The target is a bacterial chaperone of the HypC/HybG/HupF family, whose members help assemble hydrogenases. Its binding site combines a patch of strands and loops with a helical stretch where hydrophobic side chains lie among glutamates.

Target sequence: MCLAIPVRIMEIQEQMARVELDGVERLVSLALTPEAQLGDYVLIHTGYAISVLDEAEAMETLQLFDELEQASREVEEEERSRQEEDTARVEDAKTGLGGPTP

The starting design is a 93-residue minibinder: HRSRFEAYKRLLGYDISRARERGLDRLADLLERARNDPDDAEEHFEEFREAAIRILRNNGDVDDDDDLADILSILRAALLILRAYVRFIRKNQ

Predicted structure:
């Protein structure tokens, strides 16, 4: 799972850190974040600690996810309204991605 | 520092490929631009963030929860790696 949640470094051995994610310990590489220290919060991507966060950066990460959740809720609300009366929702979704945006 | 710079660009490449596989070509193009133009990295991050939100709002025809969850997973990962890349560039300018 490519998690985007900040995790805390529990132990460092050379270029590897042990972190806890959902109660499971994992080893991640610090090759991209050699400045990381015990107790730091880091973002994990594909087995790497990709960023060392302070509290402000952790909050910014949560804000980014909140923005995506809000946008997703708008889509869900629109689909729910259509779906209550209609099941022909797929025909309108062809090549809208990457089209002109105002 | 140069090898870390190339490692970040390689990780961005992973997210670019995921976006293209899902048909998110506009977002993949923005990630490519951000990877190739580090001098304006902060503005590329904001541009990508806004485009991601706009795509979610304008593409309301995602017709099952697994597709939406998969798209959100791609967007979250891309935003994280792009922000990490931008911060790395800023610290090493």
């Amino acid at each position: 799972m490519c998690l985007a949640i900040p995790v805390r470094i529990m132990e460092i051995q050379e270029q590897m850190a042990r972190v806890e994610l959902d109660g499971v310990e994992r080893l991640v590489s610090l090759a991209l974040t050699p400045e990381a220290q015990l107790g730091d919060y880091v973002l994990i991507h594909t087995g790497y600690a990709i960023s060392v966060l302070d509290e402000a950066e952790a909050m910014e990460t949560l804000q980014l996810f909140d923005e995506l959740e809000q946008a997703s809720r708008e889509v869900e609300e629109e689909e729910r309204s259509r779906q209550e009366e209609d099941t022909a929702r797929v025909e309108d979704a062809k090549t809208g991605l990457g089209g002109p945006t105002p | 520092h140069r090898s870390r710079f190339e490692a970040y660009k390689r990780l961005l490449g992973y997210d670019i490929s995921r976006a293209r596989e899902r048909g998110l070509d506009r977002l993949a193009d923005l990630l490519e631009r951000a990877r190739n133009d580090p001098d304006d990295a902060e503005e590329h991050f904001e541009e990508f963030r806004e485009a991601a939100i706009r795509i979610l709002r304008n593409n309301g025809d995602v017709d099952d929860d697994d597709d939406l969850a998969d798209i959100l997973s791609i967007l979250r990962a891309a935003l994280l790696i792009l922000r990490a890349y931008v911060r790395f560039i800023r610290k090493n300018q």

Binder helix 1 lies against target L32, H45 and I50, helix 3 follows the target's helical stretch, and helix 4 touches both regions. Each trial swaps residues in the parent, the best binder so far. All structures and binding effects described here are computed predictions, not experimental measurements.

## Trial 1

With Y8F in helix 1 and I53W in helix 3, predicted binding is reduced. In the parent, binder Y8 rests on target L32 and hydrogen-bonds to the backbone of target I50, while binder I53 lies against target E67. Phenylalanine lacks the hydroxyl for that bond, and tryptophan adds considerable bulk. Either could be responsible, but the variant has no reliable pose to show which.

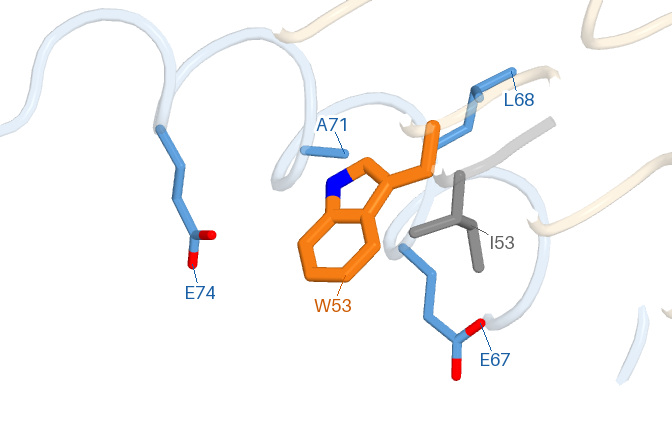
Binder swap I53W beside target E67, L68, A71 and E74, with the old side chain in gray, the new one in orange and target residues in blue. Throughout, dashed lines are the polar contacts of just the one model drawn; a bond that most other predictions lack is treated as absent in the text.

## Trial 2

R18E, in helix 1, leaves predicted binding about the same. The arginine only grazes target C2, and the glutamate finds no lasting partner. Charge reversal is probably tolerated because this position contributes so little to the interface. The parent is kept.

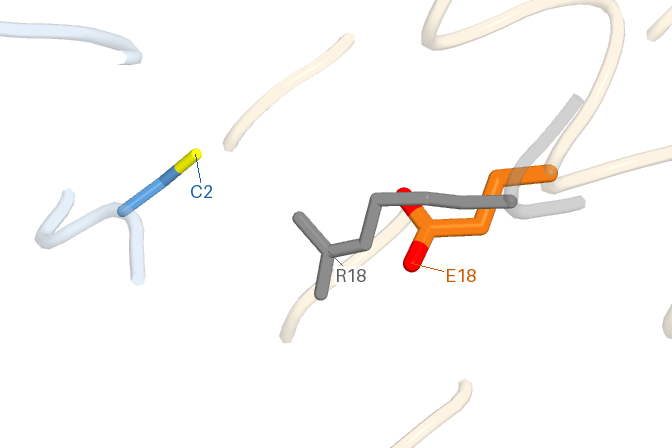
Binder swap R18E near target C2.

## Trial 3

The variant with F45W in helix 3 and G60Y in the following loop is expected to be a weaker binder. Binder F45 normally sits against target L64, and binder G60 just brushes target V75 and E79. The model cannot place the variant with confidence. Tryptophan may fit less well against the leucine, or the loop may need the backbone freedom of glycine.

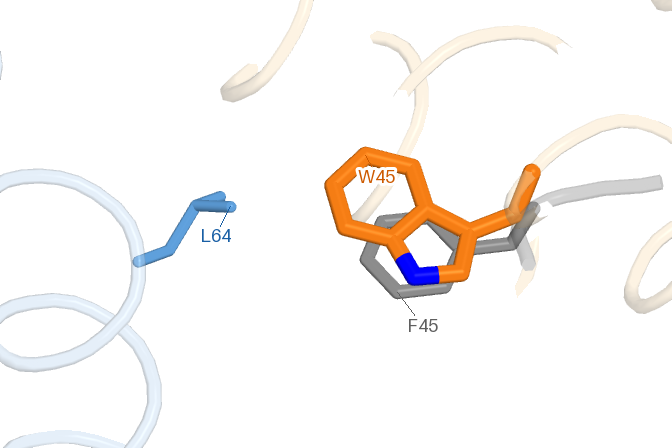
Binder swap F45W next to target L64.

## Trial 4

R57A in helix 3 and I81V in helix 4 together score about level with the parent, which stays. Binder position 57 trades a salt bridge with target E74 for faint contact with target A71 and V75. Valine at 81 keeps target H45 but no longer reaches target I50. Elsewhere, binder A7 gains contact with target L32, and binder I53 loses target E67. The E74 salt bridge appears dispensable, at least in this combination.

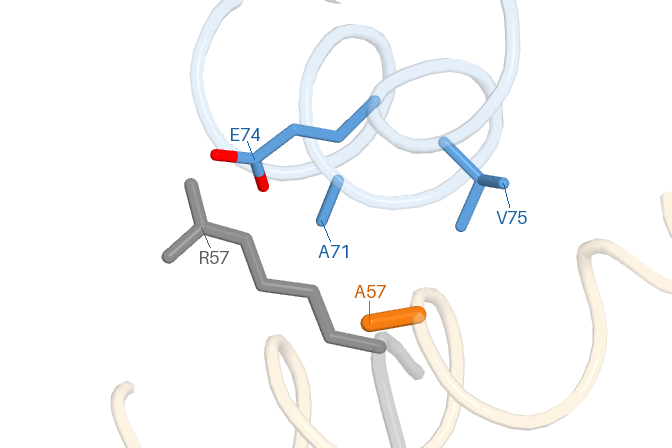
Binder swap R57A with target A71, E74 and V75.

## Trial 5

Combining V62I in the loop before helix 4 with R83L in that helix leaves predicted binding essentially unchanged. In the parent, binder V62 is marginally in contact with target E79, and binder R83 leans on target L64. Leucine could plausibly supply similar nonpolar contact, but the variant's pose is too uncertain to tell. Neither swap is retained.

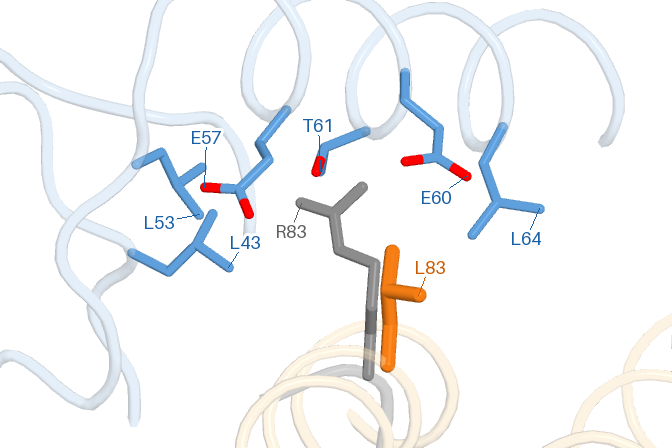
Binder swap R83L among target L43, L53, E57, E60, T61 and L64.

## Trial 6

A design carrying R54I in helix 3 and R87Y in helix 4 is less likely to bind, by the model. Binder R54 has no consistent target contact, whereas binder R87 lies against target E57 and forms a salt bridge with it. Tyrosine cannot supply that positive charge. This is a plausible cause, although the swaps are not separated and no dependable pose emerges.

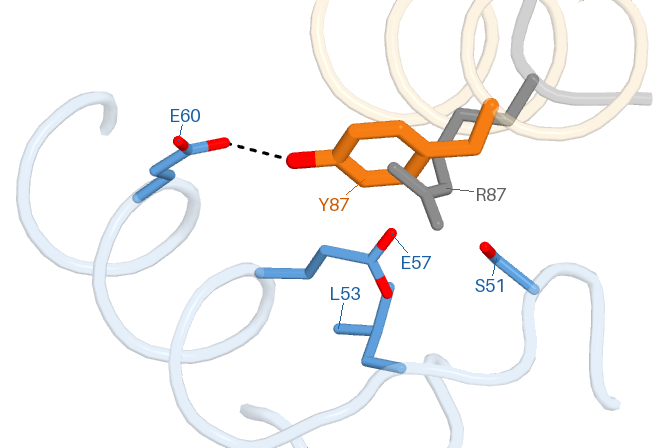
Binder swap R87Y near target S51, L53, E57 and E60.

## Trial 7

L68I and A77L, both in helix 4, give a variant that scores below the parent. The original residues make only glancing contacts, binder L68 with target S72 and binder A77 with target H45. Leucine may be too large for position 77, or isoleucine at 68 may disturb the binder's own packing. With the variant's placement uncertain, the contacts do not settle the matter.

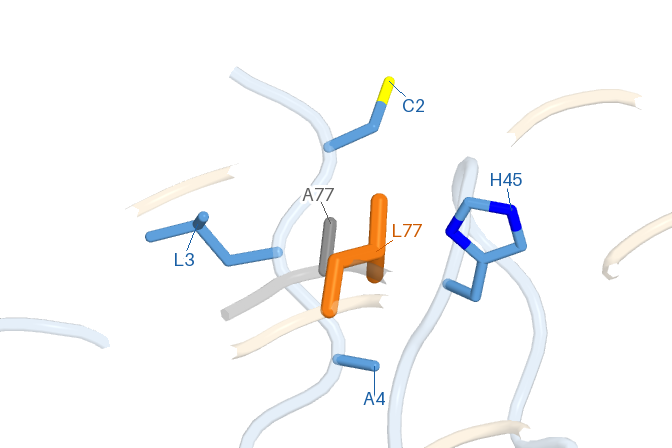
Binder swap A77L facing target C2, L3, A4 and H45.

## Trial 8

With I53V in helix 3 and D61E in the adjoining loop, predicted binding holds roughly steady, and the parent remains. Binder I53 contacts target E67 in the parent, while binder D61 only skims target R89. Both swaps preserve the side chain's chemical character, which may explain the tolerance, though the new pose is unreliable.

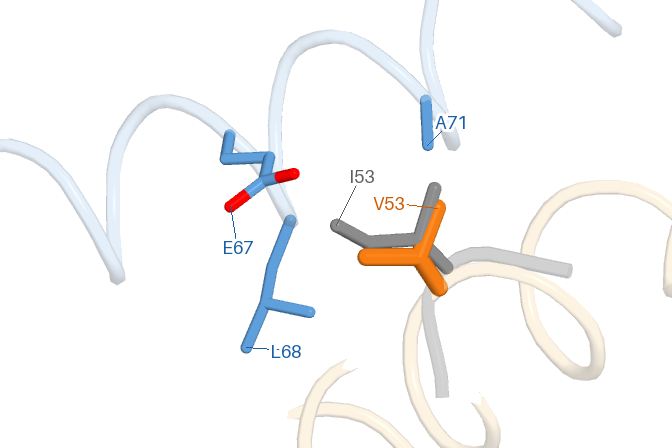
Binder swap I53V alongside target E67, L68 and A71.

## Trial 9

Introducing I81F and A84F into helix 4 reduces predicted binding. Both original residues rest on target I50, and binder I81 also meets target H45. The variant yields no trustworthy pose. Aromatic rings on neighboring turns of the helix may crowd a surface that smaller side chains already reach.

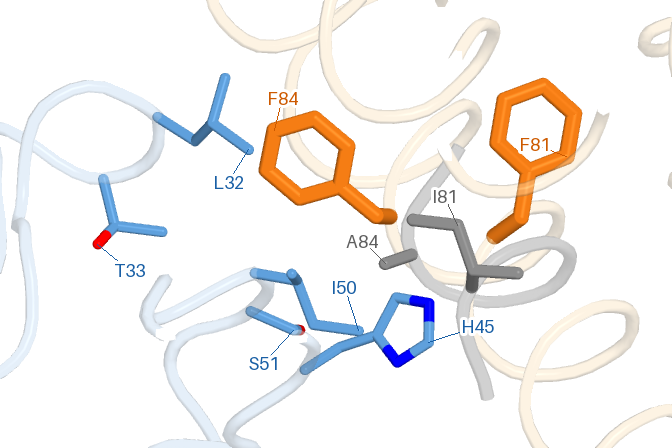
Binder swaps A84F and I81F with target L32, T33, H45, I50 and S51, the variant being laid onto the parent's pose.

## Trial 10

The helix 4 pair L79F and A84R is expected to make a weaker binder. In the parent, binder L79 meets target L68, and binder A84 meets target I50. Both swaps add bulk, and arginine also brings a charge toward a hydrophobic residue. Crowding is again a reasonable inference, but the variant's position is unresolved and neither swap can be singled out.

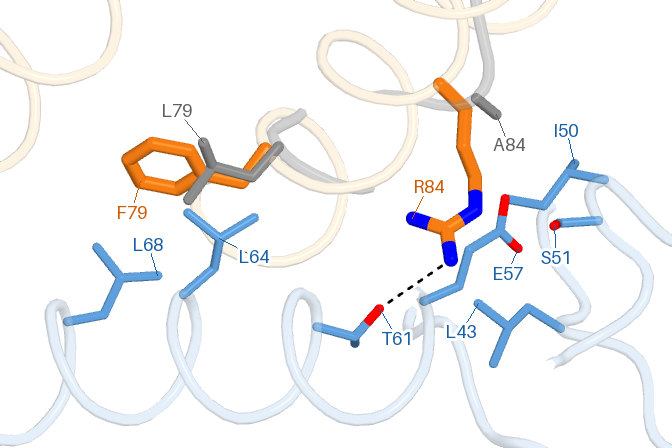
Binder swaps A84R and L79F with target L43, I50, S51, E57, T61, L64 and L68.

## Trial 11

A84T alone scores about the same as the parent and is not carried forward. Threonine keeps alanine's contact with target I50 and adds target S51. Meanwhile, binder L11 picks up target H45, and binder R4 loses target P34. Taken with the phenylalanine and arginine variants, this suggests that position 84 has room for modest growth but perhaps not for a large side chain.

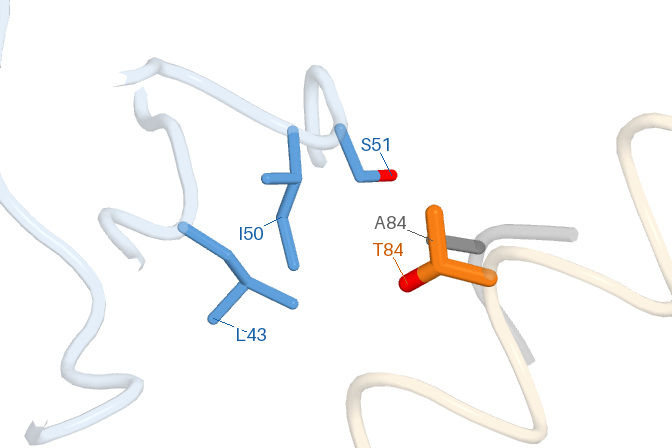
Binder swap A84T beside target L43, I50 and S51.

## Trial 12

With R76K and L80A in helix 4, predicted binding is improved, and this design becomes the parent. Lysine preserves arginine's contact with target F65 and its salt bridge with target E69, and it also lies against that glutamate. Alanine still touches target A4 and F65, as leucine did. Binder R4 loses its contact with target P34. Since smaller side chains reach the same partners, the helix may seat more comfortably here, although the gain belongs to the pair.

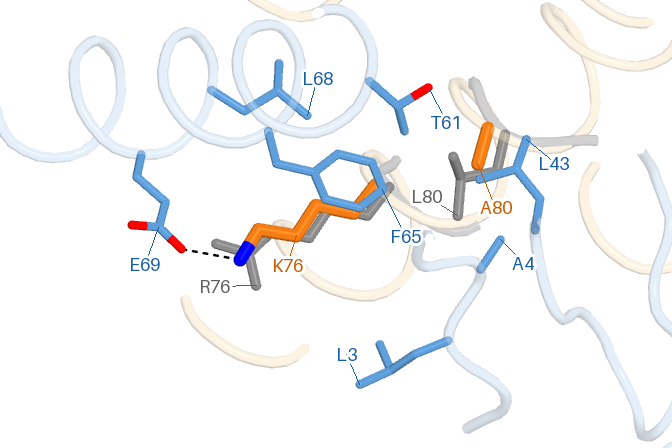
Binder swaps R76K and L80A with target L3, A4, L43, T61, F65, L68 and E69.

## Trial 13

Adding L11F in helix 1 and L79I in helix 4 gives a design that is expected to be a stronger binder, and both are kept. Binder L11 touched only target H45, but phenylalanine spans target L32, H45 and I50. At binder position 79, contact shifts from target L68 to target L64 and F65.

The binder gives up the R4 contact with target L32, the D15 hydrogen bond to target H45 and the R49 contact with target L64. Broader hydrophobic coverage probably outweighs these losses, though each swap's share is unknown.

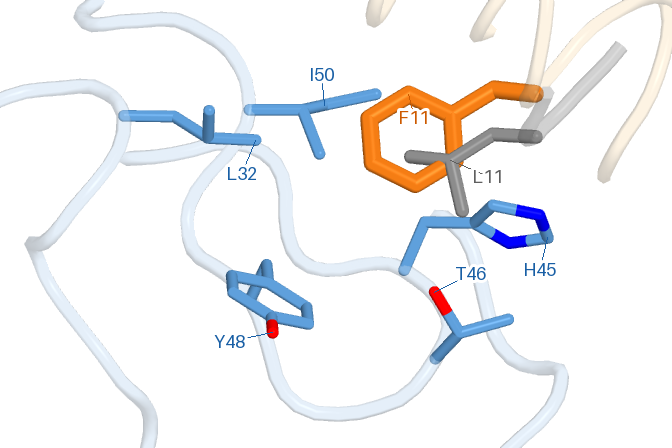
Binder swap L11F among target L32, H45, T46, Y48 and I50.

## Trial 14

K76M and A80S, in helix 4, produce a variant that scores far below the parent. In the parent, binder K76 lies on target F65 and pairs with target E69, while binder A80 nestles against target A4, L43 and F65. Methionine removes the charge that both arginine and lysine offered E69, and serine brings a hydroxyl to a nonpolar patch. Either mismatch could account for the large drop, and there is no credible pose to distinguish them.

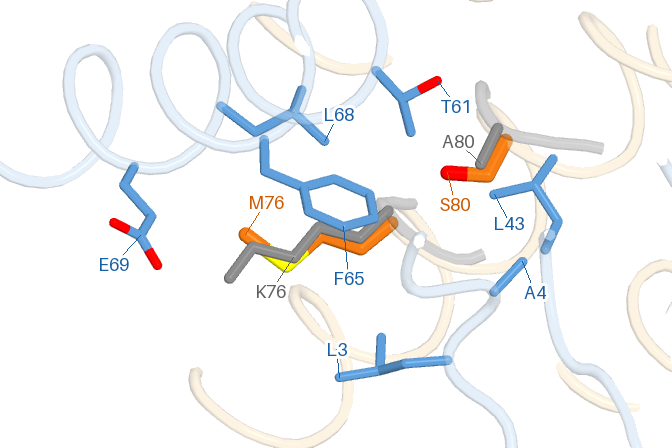
Binder swaps K76M and A80S with target L3, A4, L43, T61, F65, L68 and E69.

## Trial 15

With H1S at the N-terminus and A52S in helix 3, the design is more likely to bind, by the model, and it becomes the parent. Binder position 1 makes no persistent target contact before or after. Serine at 52 grazes target L68 just as alanine did. The contacts do not explain the gain.

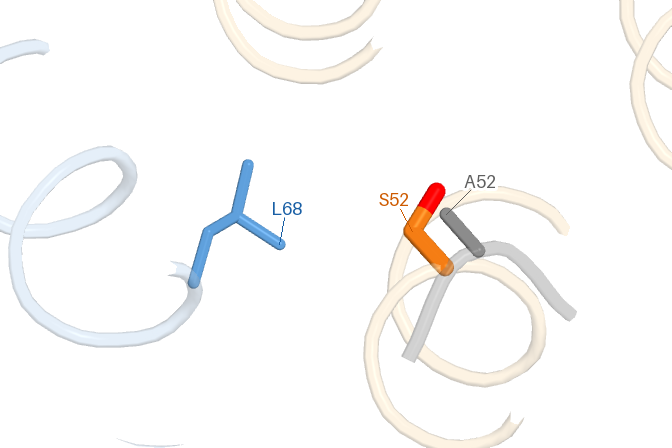
Binder swap A52S near target L68.

## Trial 16

A77T, in helix 4, improves predicted binding and is carried forward. Alanine lightly touches target C2 and A4, and threonine extends these light contacts to target L3 and H45. Elsewhere, binder Y14 loses target H45, and binder L56 loses target S72. This swap is isolated, so it earns the credit, but its faint contacts offer only a tentative explanation. Threonine may fill a small gap that the leucine of trial 7 would overfill.

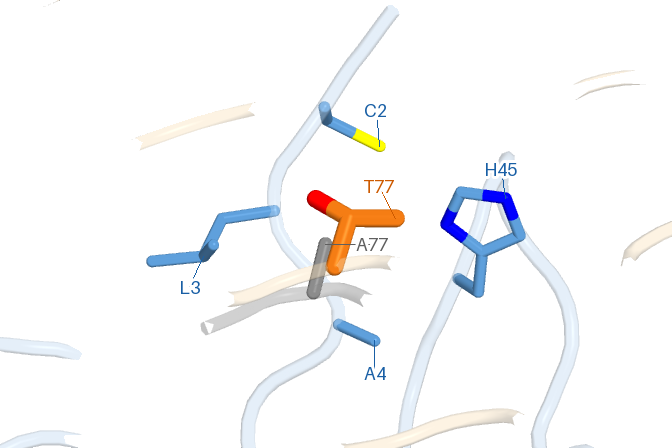
Binder swap A77T facing target C2, L3, A4 and H45.

## Trial 17

The combination of D61E in the loop and R87K in helix 4 scores below the parent and is dropped. Neither residue at binder position 61 has a stable target contact. Binder R87 lies on target E57, hydrogen-bonds to its backbone and forms a salt bridge with target E60. Lysine instead pairs with target E57 and bonds to the backbone of target V52. The binder also loses the R83 contact with target L64 and the K91 salt bridge with target E57.

Arginine's broad guanidinium group may organize this acidic region better than lysine or tyrosine can, although neither replacement is tested alone.

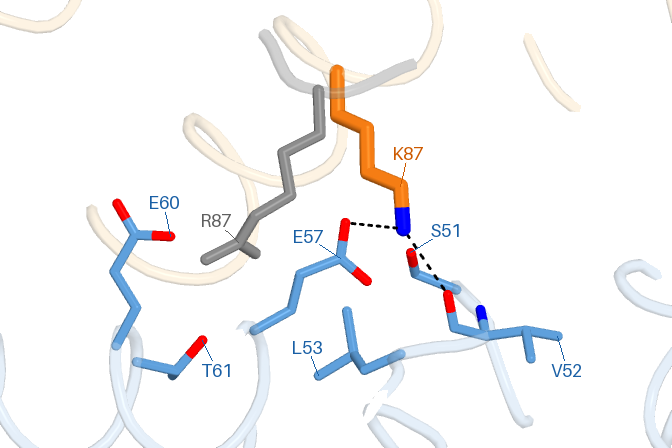
Binder swap R87K with target S51, V52, L53, E57, E60 and T61.

## The final design

The best design is the one from trial 16, carrying H1S, L11F, A52S, R76K, A77T, L79I and L80A. It is expected to be a far stronger binder than the starting design, and its interface is modelled with confidence.

Final sequence: SRSRFEAYKRFLGYDISRARERGLDRLADLLERARNDPDDAEEHFEEFREASIRILRNNGDVDDDDDLADILSILKTAIAILRAYVRFIRKNQ

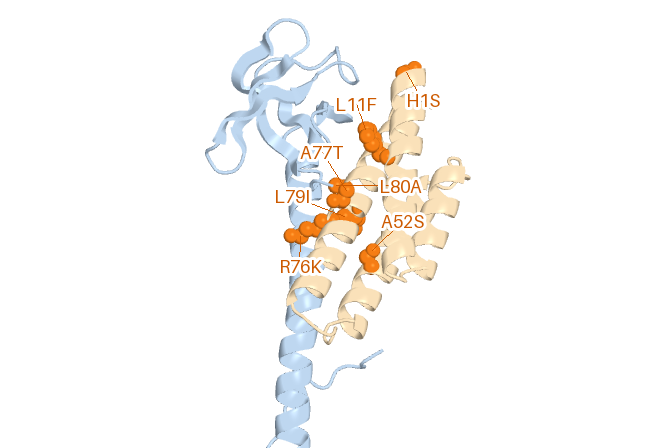
The whole final complex, with the target in pale blue, the binder in pale orange and side chains that differ from the start as orange spheres.

## What the target wants

The predictions favor close hydrophobic coverage of both regions of the site. On the strand and loop patch, an aromatic side chain at binder position 11 covers target L32, H45 and I50, supported by binder A7, I81 and Y8, which hydrogen-bonds to the target backbone. Along the helical stretch, binder F45, L56, L72 and I79 cover target L64, F65 and L68. Small side chains suit the nearby face of helix 4: alanine at 80, threonine at 77, and alanine or threonine at 84.

Around these contacts, the predictions favor positive charges facing the target's glutamates, especially lysine at binder 76 for target E69 and arginine at binder 87 for target E60 and the backbone of E57. Binder R4, R49, R83 and K91 add salt bridges, while the one from binder R57 appears less important.

The changes to avoid are inferred from paired swaps and so are less certain. They include extra bulk at binder positions 45, 53, 79, 81 and 84, leucine at 77, loss of the Y8 hydroxyl and replacement of R87. The predictions most strongly disfavor removing the charge at 76 while making position 80 polar.